The binder covers a surface of a putative archaeal adenylate kinase formed by one helix and the target's C-terminal segment, where exposed leucine, valine and phenylalanine side chains lie among many acidic ones. None of the binders described here has been made or assayed, and their structures and binding outcomes are all computed.

Target sequence: MKVAITGTPGTGKSSVCEILKERYNIIHLNQLIDEKKLYTGIDSKRNALNVDIDALVDYVKHVPIKGTTIFEGHLAHHLPVDTVIVLRASPSKLRKRLASKGFGALKIQENVEAEALDVILVEAVEMNDRVHEIDTSERSIEEVAKCVIEIIEGTDKYKPGSLDWSEEVFR

Starting binder sequence: NKKRIFILMLRQGMLFVRKFNPLLNKIFEKEIKKLKRKVKKGKYSLQDIIDLFKSMLEDPPDKESFQTKKTRKFLKLLKKLKKKQ

The predicted pose of the binder on its target:
Amino acid sequence: MKVAITGTPGTGKSSVCEILKERYNIIHLNQLIDEKKLYTGIDSKRNALNVDIDALVDYVKHVPIKGTTIFEGHLAHHLPVDTVIVLRASPSKLRKRLASKGFGALKIQENVEAEALDVILVEAVEMNDRVHEIDTSERSIEEVAKCVIEIIEGTDKYKPGSLDWSEEVFR
Amino acid sequence: NKKRIFILMLRQGMLFVRKFNPLLNKIFEKEIKKLKRKVKKGKYSLQDIIDLFKSMLEDPPDKESFQTKKTRKFLKLLKKLKKKQ
Repeated sequence: MKVAITGTPGTGKSSVCEILKERYNIIHLNQLIDEKKLYTGIDSKRNALNVDIDALVDYVKHVPIKGTTIFEGHLAHHLPVDTVIVLRASPSKLRKRLASKGFGALKIQENVEAEALDVILVEAVEMNDRVHEIDTSERSIEEVAKCVIEIIEGTDKYKPGSLDWSEEVFR
Repeated sequence: NKKRIFILMLRQGMLFVRKFNPLLNKIFEKEIKKLKRKVKKGKYSLQDIIDLFKSMLEDPPDKESFQTKKTRKFLKLLKKLKKKQ
């Protein structure tokens, strides 16, 4: 079974996967992209890799399955997976978490705007029929990991569309 | 900044109109790209954005889809912003 854990930077994807690695095979997409050179170039203005999505998708189609495998990253919902899990965080929580990670004010605001407008959730629903939404705002990392396990085991409790922070974009 | 918010909304509009029949999809994609360029240049009105979203929502292919509901929410938000001006 292939699972995607995606979400805006600062929603806790890596931290949740640190707990889940005792139970599932974890592939961190940033590491995979760098190691397998799955990019077309470098965006020197943004100091970032231009990810080769087609190459990444092709790699995932042919990767050997070791039981349940979780692909973790903010691009994971672009992958050909059986289930997508979108981690969400309120704009206020996301600001605090990104600030504690040393993000600059411009980057924090950009991620907060994207989260408030459901950018990743909408992309995920466009690309996959099996999308789940977990609000991490008031959950510990351990509680979020439990929600992920429930989804992998077949729960329908976490249907997308229950969260709306869109009014916060114009505050 | 409001420009970036409007650009993000227009990008999601592009995803929404991909569900339309090919003729309507082509028409709306052209209009969304045109308005996105105007927004980037600062040469737009809030009413122009509202009118585009109204147009996309006149006869959506699935009235109850996740994408249709999100697009309606953006229209409500834009109208609310205009009332404050």

The binder is an 85-residue miniprotein that meets the target with helices 1 and 4. They cover the target's nonpolar Leu117, Val122 and Phe170 and reach its acidic Glu113, Asp118, Glu126, Asp164 and Glu167. Throughout, residues numbered 110 or higher are the target's, and all others are the binder's. Each candidate is built on the running best, initially the starting design.

## Candidate 1: p.Leu81Ala

Leu81, late in helix 4, rests against the target's Phe170. Given p.Leu81Ala, the binder will likely bind about as well as before, and the mutation is not kept. Alanine still touches the ring, which suggests that this contact does not need leucine's bulk.

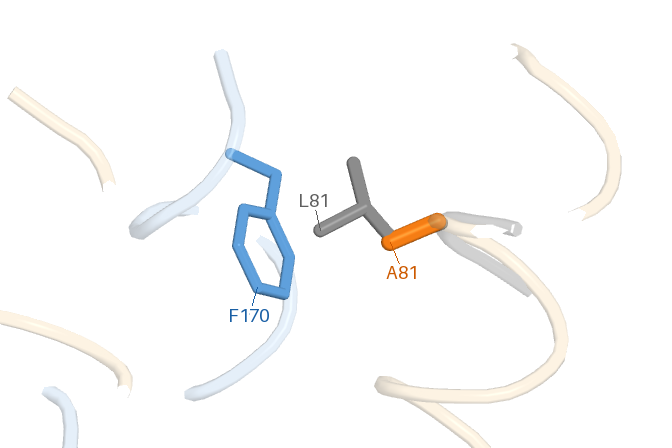
The p.Leu81Ala site with Phe170, showing the old side chain in gray, the new one in orange and the target in blue. Each close-up shows one of several predicted models, with close polar atoms joined by dashes; only those that persist from model to model count as bonds in the text.

## Candidate 2: p.Leu24Ala + p.Lys73Arg

Leu24 in helix 2 has no lasting target contact, while Lys73 in helix 4 forms a salt bridge with Asp164. In the prediction, the pair seems not to matter for binding, and the starting design stays. Arginine keeps the bridge, adds another to Asp118 and hydrogen-bonds to the Leu163 backbone. The cost of stripping water from these groups may offset the added contacts.

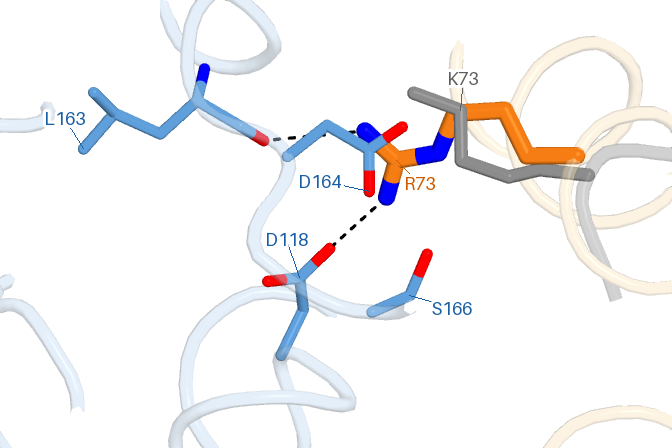
The p.Lys73Arg mutation with target residues Asp118, Leu163 and Asp164.

## Candidate 3: p.Leu8Gly

Leu8 in helix 1 lies against the target's Glu113 and Leu117. In silico, affinity declines steeply, and the mutation is discarded. Glycine only grazes Leu117, Arg4 loses its hydrogen bond to the Glu110 backbone, and Lys73 parts from Asp164. Removing the side chain probably leaves a gap in the nonpolar packing, and glycine may also loosen the helix.

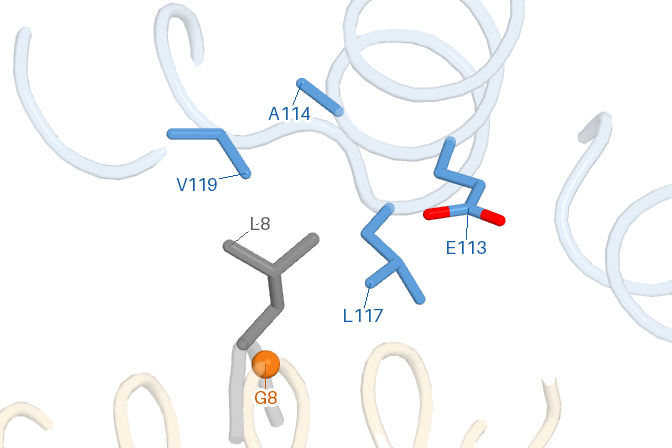
The p.Leu8Gly mutation with target residues Glu113, Ala114, Leu117 and Val119.

## Candidate 4: p.Leu8Phe + p.Gln12Asp

Leu8 changes along with Gln12, which sits one turn away, touching Val122 and hydrogen-bonding to the Leu117 backbone. With both mutations introduced, predicted affinity falls sharply, and neither is kept. Phe8 retains Leu117 but loses Glu113, Asp12 scarcely reaches the target, and Arg4 leaves Glu110. Aspartate cannot donate glutamine's hydrogen bond and brings negative charge to an acidic surface, though the bulky ring may share the blame.

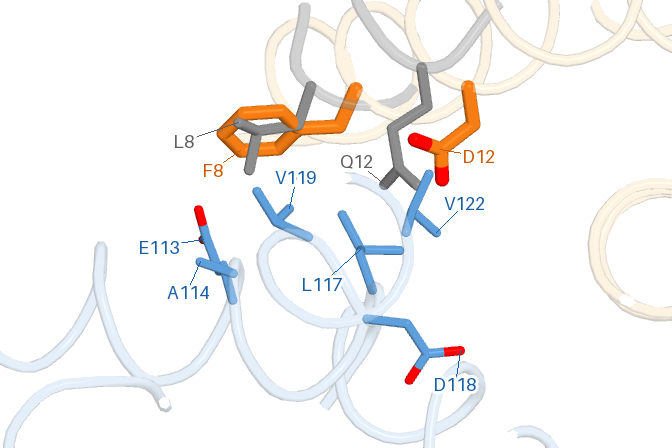
The p.Leu8Phe + p.Gln12Asp pair with target residues Glu113, Leu117, Asp118 and Val122.

## Candidate 5: p.Glu58Lys

Glu58 in helix 3 makes no persistent contact with the target. The computed verdict on reversing its charge is essentially unchanged binding, so the running best stands. Lysine finds no partner either, presumably lying too far from the acidic surface to benefit.

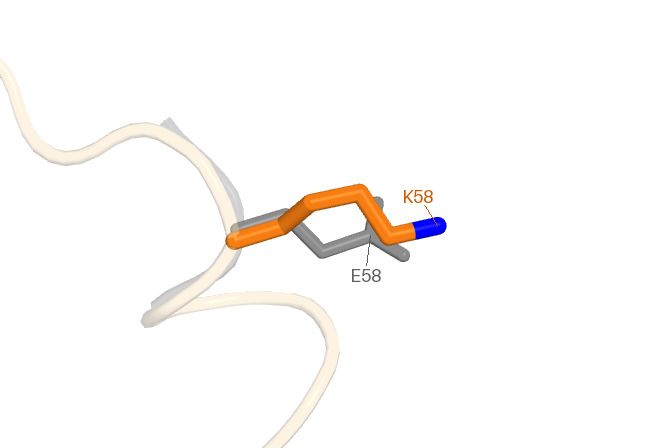
The p.Glu58Lys mutation, with no target residue near enough to draw.

## Candidate 6: p.Leu15Arg + p.Phe66Ile

Leu15 in helix 1 skims Val122, Glu123 and Glu126, while Phe66 in helix 4 covers Leu121, Val122, Val125 and Gly161. Against the running best, the variant's modelled binding is judged equivalent, and it is not adopted. Arg15 forms a salt bridge with Glu126, Ile66 gives up Leu121 and Val122 for Pro160, and Arg4 loses its backbone hydrogen bond. Gains and losses may cancel, or both mutations may matter little.

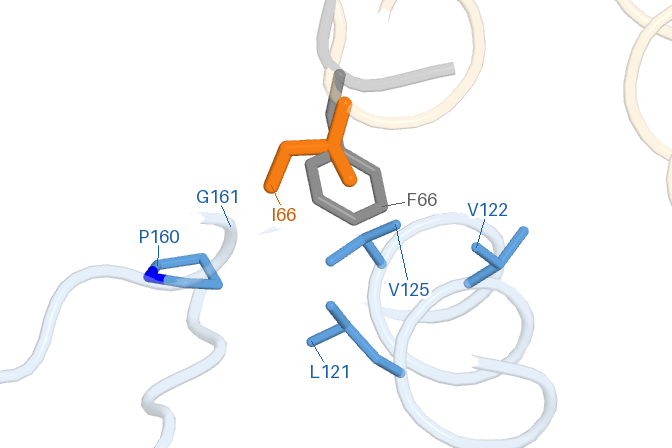
The p.Phe66Ile mutation with target residues Leu121, Val122, Val125, Pro160 and Gly161.

## Candidate 7: p.Lys2Tyr

Lys2, in the loop before helix 1, hardly reaches the target's Phe170. Given p.Lys2Tyr, the binder is expected to bind better, and this candidate becomes the running best. Tyrosine lies against Phe170 and hydrogen-bonds to its backbone, while Ile5 gains contact with Leu117. An aromatic ring probably covers the exposed phenylalanine better than a flexible, charged chain does.

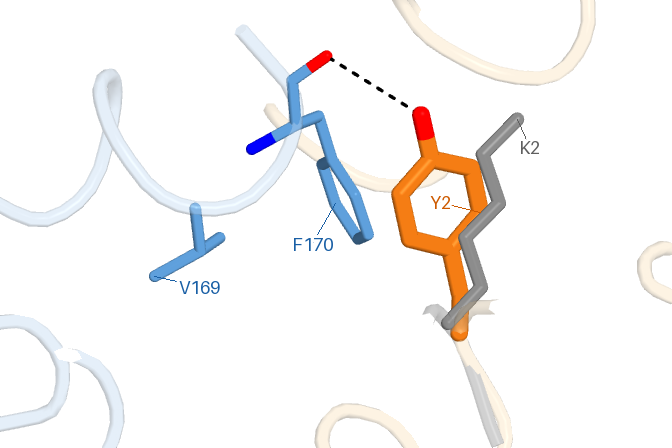
The p.Lys2Tyr mutation with target residues Val169 and Phe170.

## Candidate 8: p.Ile5Val

Ile5 in helix 1 nestles among Glu113, Leu117, Val169 and Phe170. Shortening it seems not to matter for predicted binding, and isoleucine stays. Valine loses only Leu117, which Leu8 and Met9 also cover, so the missing methyl group appears dispensable.

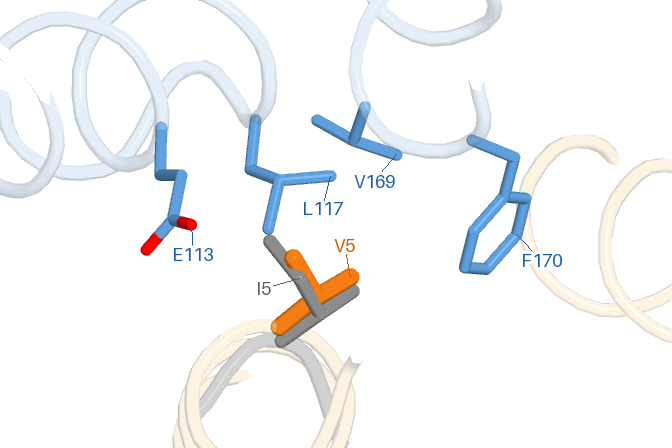
The p.Ile5Val mutation with target residues Glu113, Leu117, Val169 and Phe170.

## Candidate 9: p.Leu77Gln

Leu77 in helix 4 contacts Ser166, Glu167 and Phe170. In silico, affinity declines relative to the running best, which keeps its leucine. Glutamine loses Ser166, and a salt bridge between Lys73 and Glu167 disappears. A polar amide is probably a poorer fit beside the target's aromatic ring.

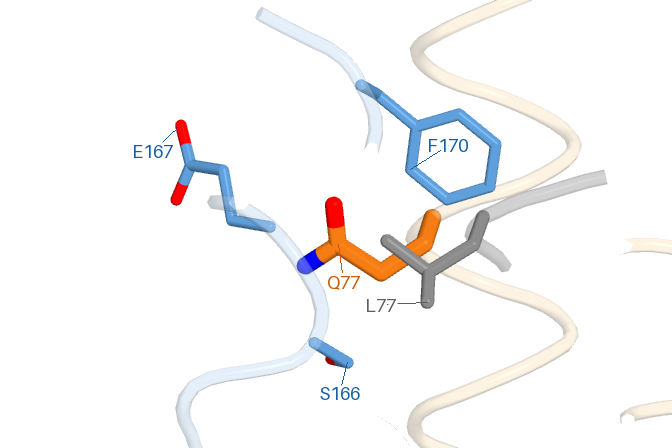
The p.Leu77Gln mutation with target residues Ser166, Glu167 and Phe170.

## Candidate 10: p.Arg4Glu + p.Lys84Val

Arg4 in helix 1 forms a salt bridge with Glu113, lies along Glu110 and hydrogen-bonds to that residue's backbone. Lys84 in helix 4 merely brushes Phe170. With both mutations introduced, computed affinity falls far, and the pair is rejected. Glu4 retains only a faint contact with Glu113, and Val84 has no stable partner. Repulsion from the target's glutamates is the likeliest cause, although the mutations are not separated.

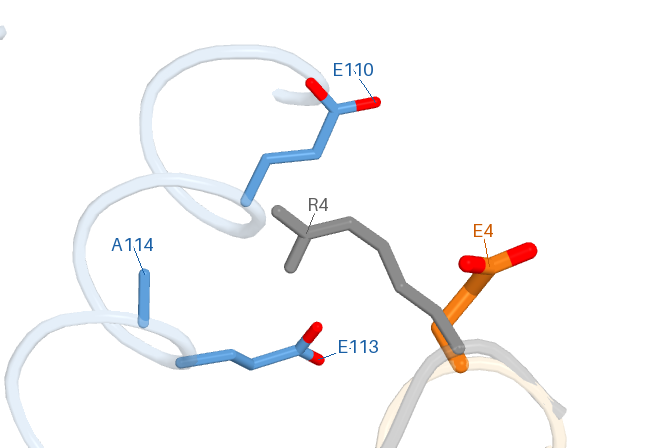
The p.Arg4Glu mutation with target residues Glu110, Glu113 and Ala114.

## Candidate 11: p.Arg4Lys

Arg4, which spans Glu110 and Glu113, now gives way to another cation. The predicted verdict is reduced binding, so arginine remains. Lysine forms a salt bridge with Glu110 but misses both its backbone and Glu113, and Tyr2 loses its hydrogen bond. Charge alone appears insufficient, perhaps because arginine's broad guanidinium group can engage several acceptors at once.

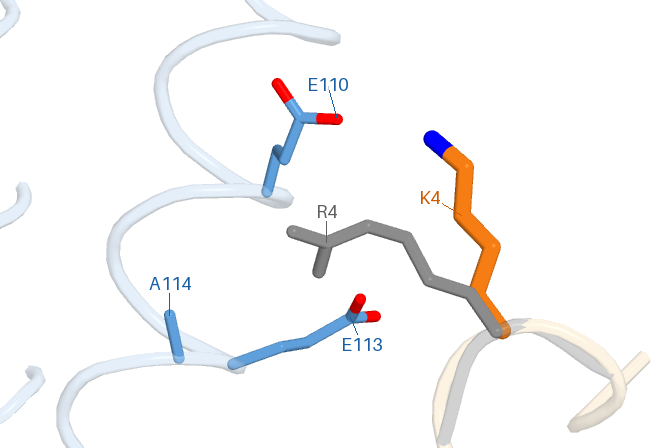
The p.Arg4Lys mutation with target residues Glu110, Glu113 and Ala114.

## Candidate 12: p.Arg4Met + p.Arg18Ser

Two arginines of helix 1 are replaced: Arg4, which holds Glu110 and Glu113, and Arg18, which just grazes Glu126. Modelled binding is judged worse than that of the running best, and both arginines stay. Met4 makes only glancing contacts, Ser18 remains marginal, and Tyr2, Ile5 and Phe66 each lose an interaction, although Gln67 gains a hydrogen bond to Glu126. Methionine's lack of charge and hydrogen-bond donors plausibly contributes.

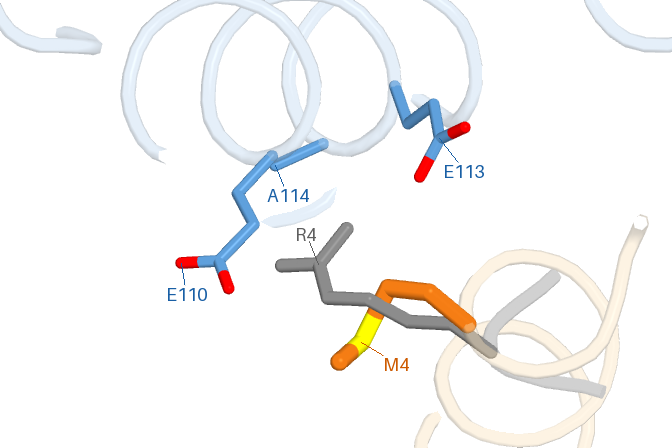
The p.Arg4Met mutation with target residues Glu110, Glu113 and Ala114.

## Candidate 13: p.Leu8Phe + p.Lys80Gly

Leu8 touches Glu113 and Leu117, and Lys80 in helix 4 forms a salt bridge with Glu167. Given both mutations, the binder is expected to bind worse, and neither is carried forward. Phe8 additionally reaches Ala114 and Val119, but Met9 leaves Leu117, Tyr2 and Arg4 lose their hydrogen bonds to the target backbone, and Gly80 has no partner. The ring may crowd its neighbours, though the lost bridge or a more flexible helix could also explain the result.

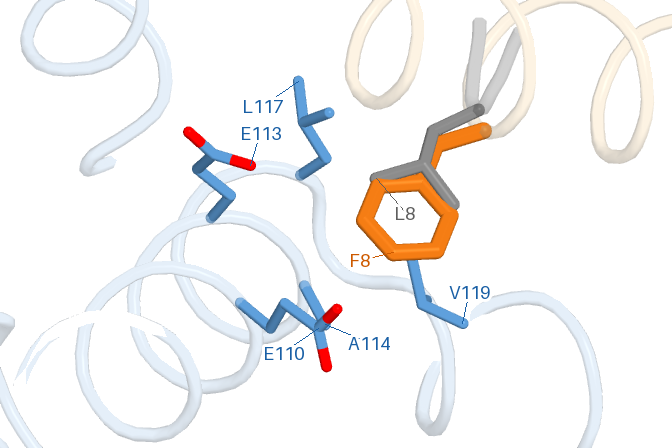
The p.Leu8Phe mutation with target residues Glu113, Ala114, Leu117 and Val119.

## Candidate 14: p.Arg11His + p.Lys73Tyr

Arg11 in helix 1 forms a salt bridge with Glu123, as Lys73 does with Asp164 and Glu167. The pair seems to hurt predicted binding severely and is dropped. His11 hardly reaches Glu123, Tyr73 simply leans on Asp164, and the bridge from Lys19 to Glu126 also goes. Removing two positive charges probably weakens attraction to this acidic surface.

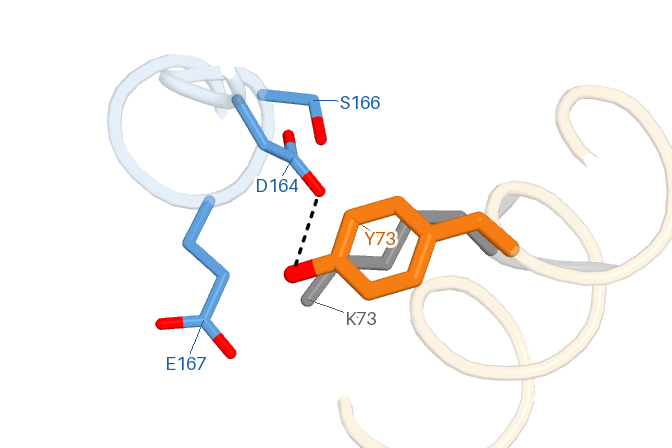
The p.Lys73Tyr mutation with target residues Asp164, Ser166 and Glu167.

## Candidate 15: p.Phe74Asn + p.Leu81His

In helix 4, Phe74 rests on Leu117 and Leu81 on Phe170. In silico, affinity improves, and both mutations join p.Lys2Tyr in the running best. His81 stays against Phe170, while Asn74 nearly lets go of Leu117. Leu8 gains Val119, Leu15 gains Glu126, and Lys70 hydrogen-bonds to the Leu117 backbone. Meanwhile, Tyr2 loses its hydrogen bond, Leu8 its Glu113 contact and Lys73 its bridge to Asp164. The helices may settle differently, but these contacts do not clearly explain the gain, and neither mutation can be credited alone.

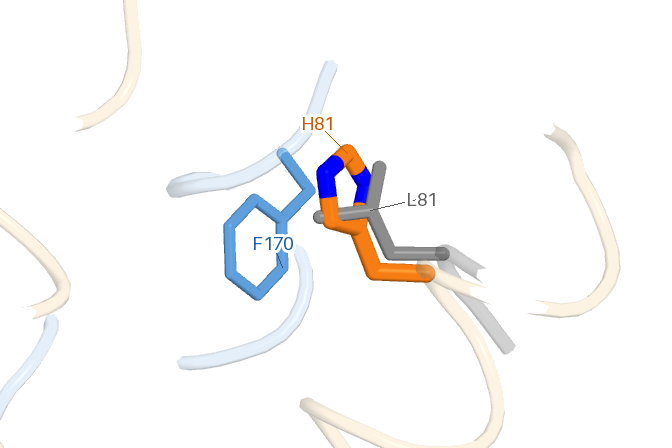
The p.Leu81His mutation with target residue Phe170.

## Candidate 16: p.Ile5Val

In the new running best, Ile5 still touches Glu113, Leu117, Val169 and Phe170. With valine introduced, predicted affinity holds steady, and the mutation is not retained. Valine again loses Leu117, and Leu15 slips off Glu126. Either branched nonpolar residue appears adequate here.

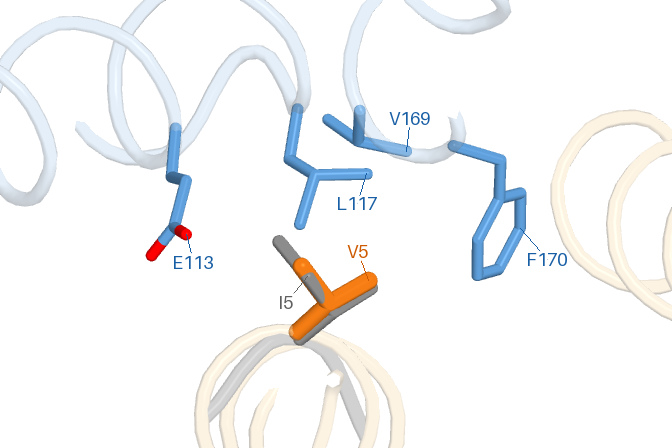
The p.Ile5Val mutation with target residues Glu113, Leu117, Val169 and Phe170.

## Candidate 17: p.Lys73Arg

Lys73 now forms a salt bridge with Asp118 and lies against Asp164. The computed verdict is roughly unchanged binding, so lysine stays. Arginine adds a bridge to Asp164 and a hydrogen bond to the Leu163 backbone, while Leu15 loses Glu126. As in candidate 2, either cation seems to suffice.

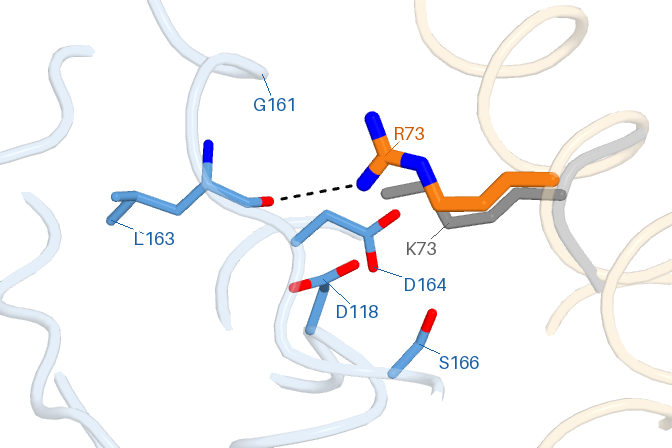
The p.Lys73Arg mutation with target residues Asp118, Leu163 and Asp164.

## Candidate 18: p.Tyr2Ala + p.His81Asp

Tyr2 and His81 both lie against the target's Phe170. Compared with the running best, the variant's modelled binding is judged worse, and it is set aside. Ala2 loses the ring, whereas Asp81 still touches it. Arg4 loses its hydrogen bond to Glu110, and Asn1 gains a backbone hydrogen bond with Glu113. Lost aromatic packing and added negative charge may both contribute.

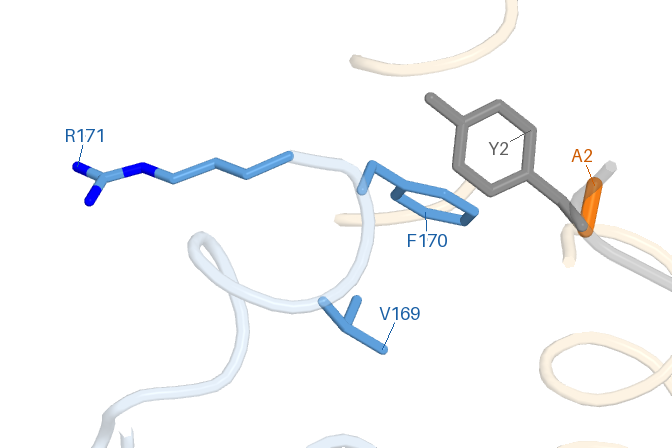
The p.Tyr2Ala mutation with target residues Val169, Phe170 and Arg171.

## What the target favors

The overall best is candidate 15, which carries p.Lys2Tyr + p.Phe74Asn + p.Leu81His. It is predicted to bind better than the starting design, and its interface is modelled with confidence.

Final binder sequence: NYKRIFILMLRQGMLFVRKFNPLLNKIFEKEIKKLKRKVKKGKYSLQDIIDLFKSMLEDPPDKESFQTKKTRKNLKLLKKHKKKQ

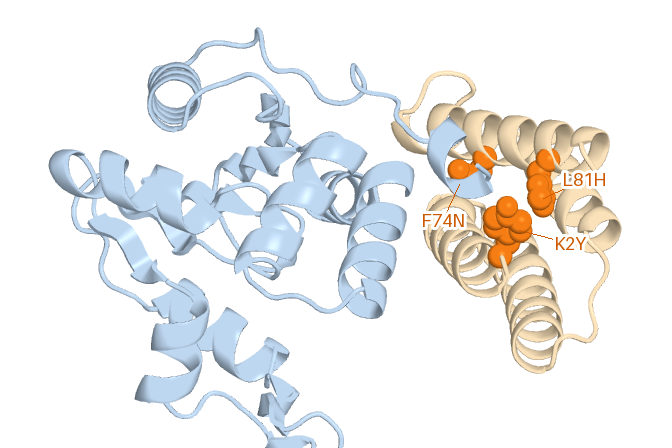
The final complex, with the target in pale blue, the binder in pale orange and the mutated side chains as orange spheres.

The predictions favor nonpolar cover for the target's Leu117 and Phe170, supplied by binder positions 5, 6, 8 and 9 and extended by tyrosine at 2. Leucine fares best among the residues tried at 8 and 77. Position 5 accepts valine, 81 tolerates alanine, and 74 need not be aromatic, at least alongside His81.

Around this core, the predictions favor cations and hydrogen-bond donors. Position 4 prefers arginine for Glu110 and Glu113, whereas 73 takes lysine or arginine. In the final model, Gln12 and Lys70 bond to the Leu117 backbone, and Lys19, Lys70 and Lys80 pair with target carboxylates. The results argue against glycine in the contacting helices, new acidic residues at the interface and removal of cations that form salt bridges, though much of that evidence comes from paired mutations. Extra contacts alone do not ensure better predicted binding.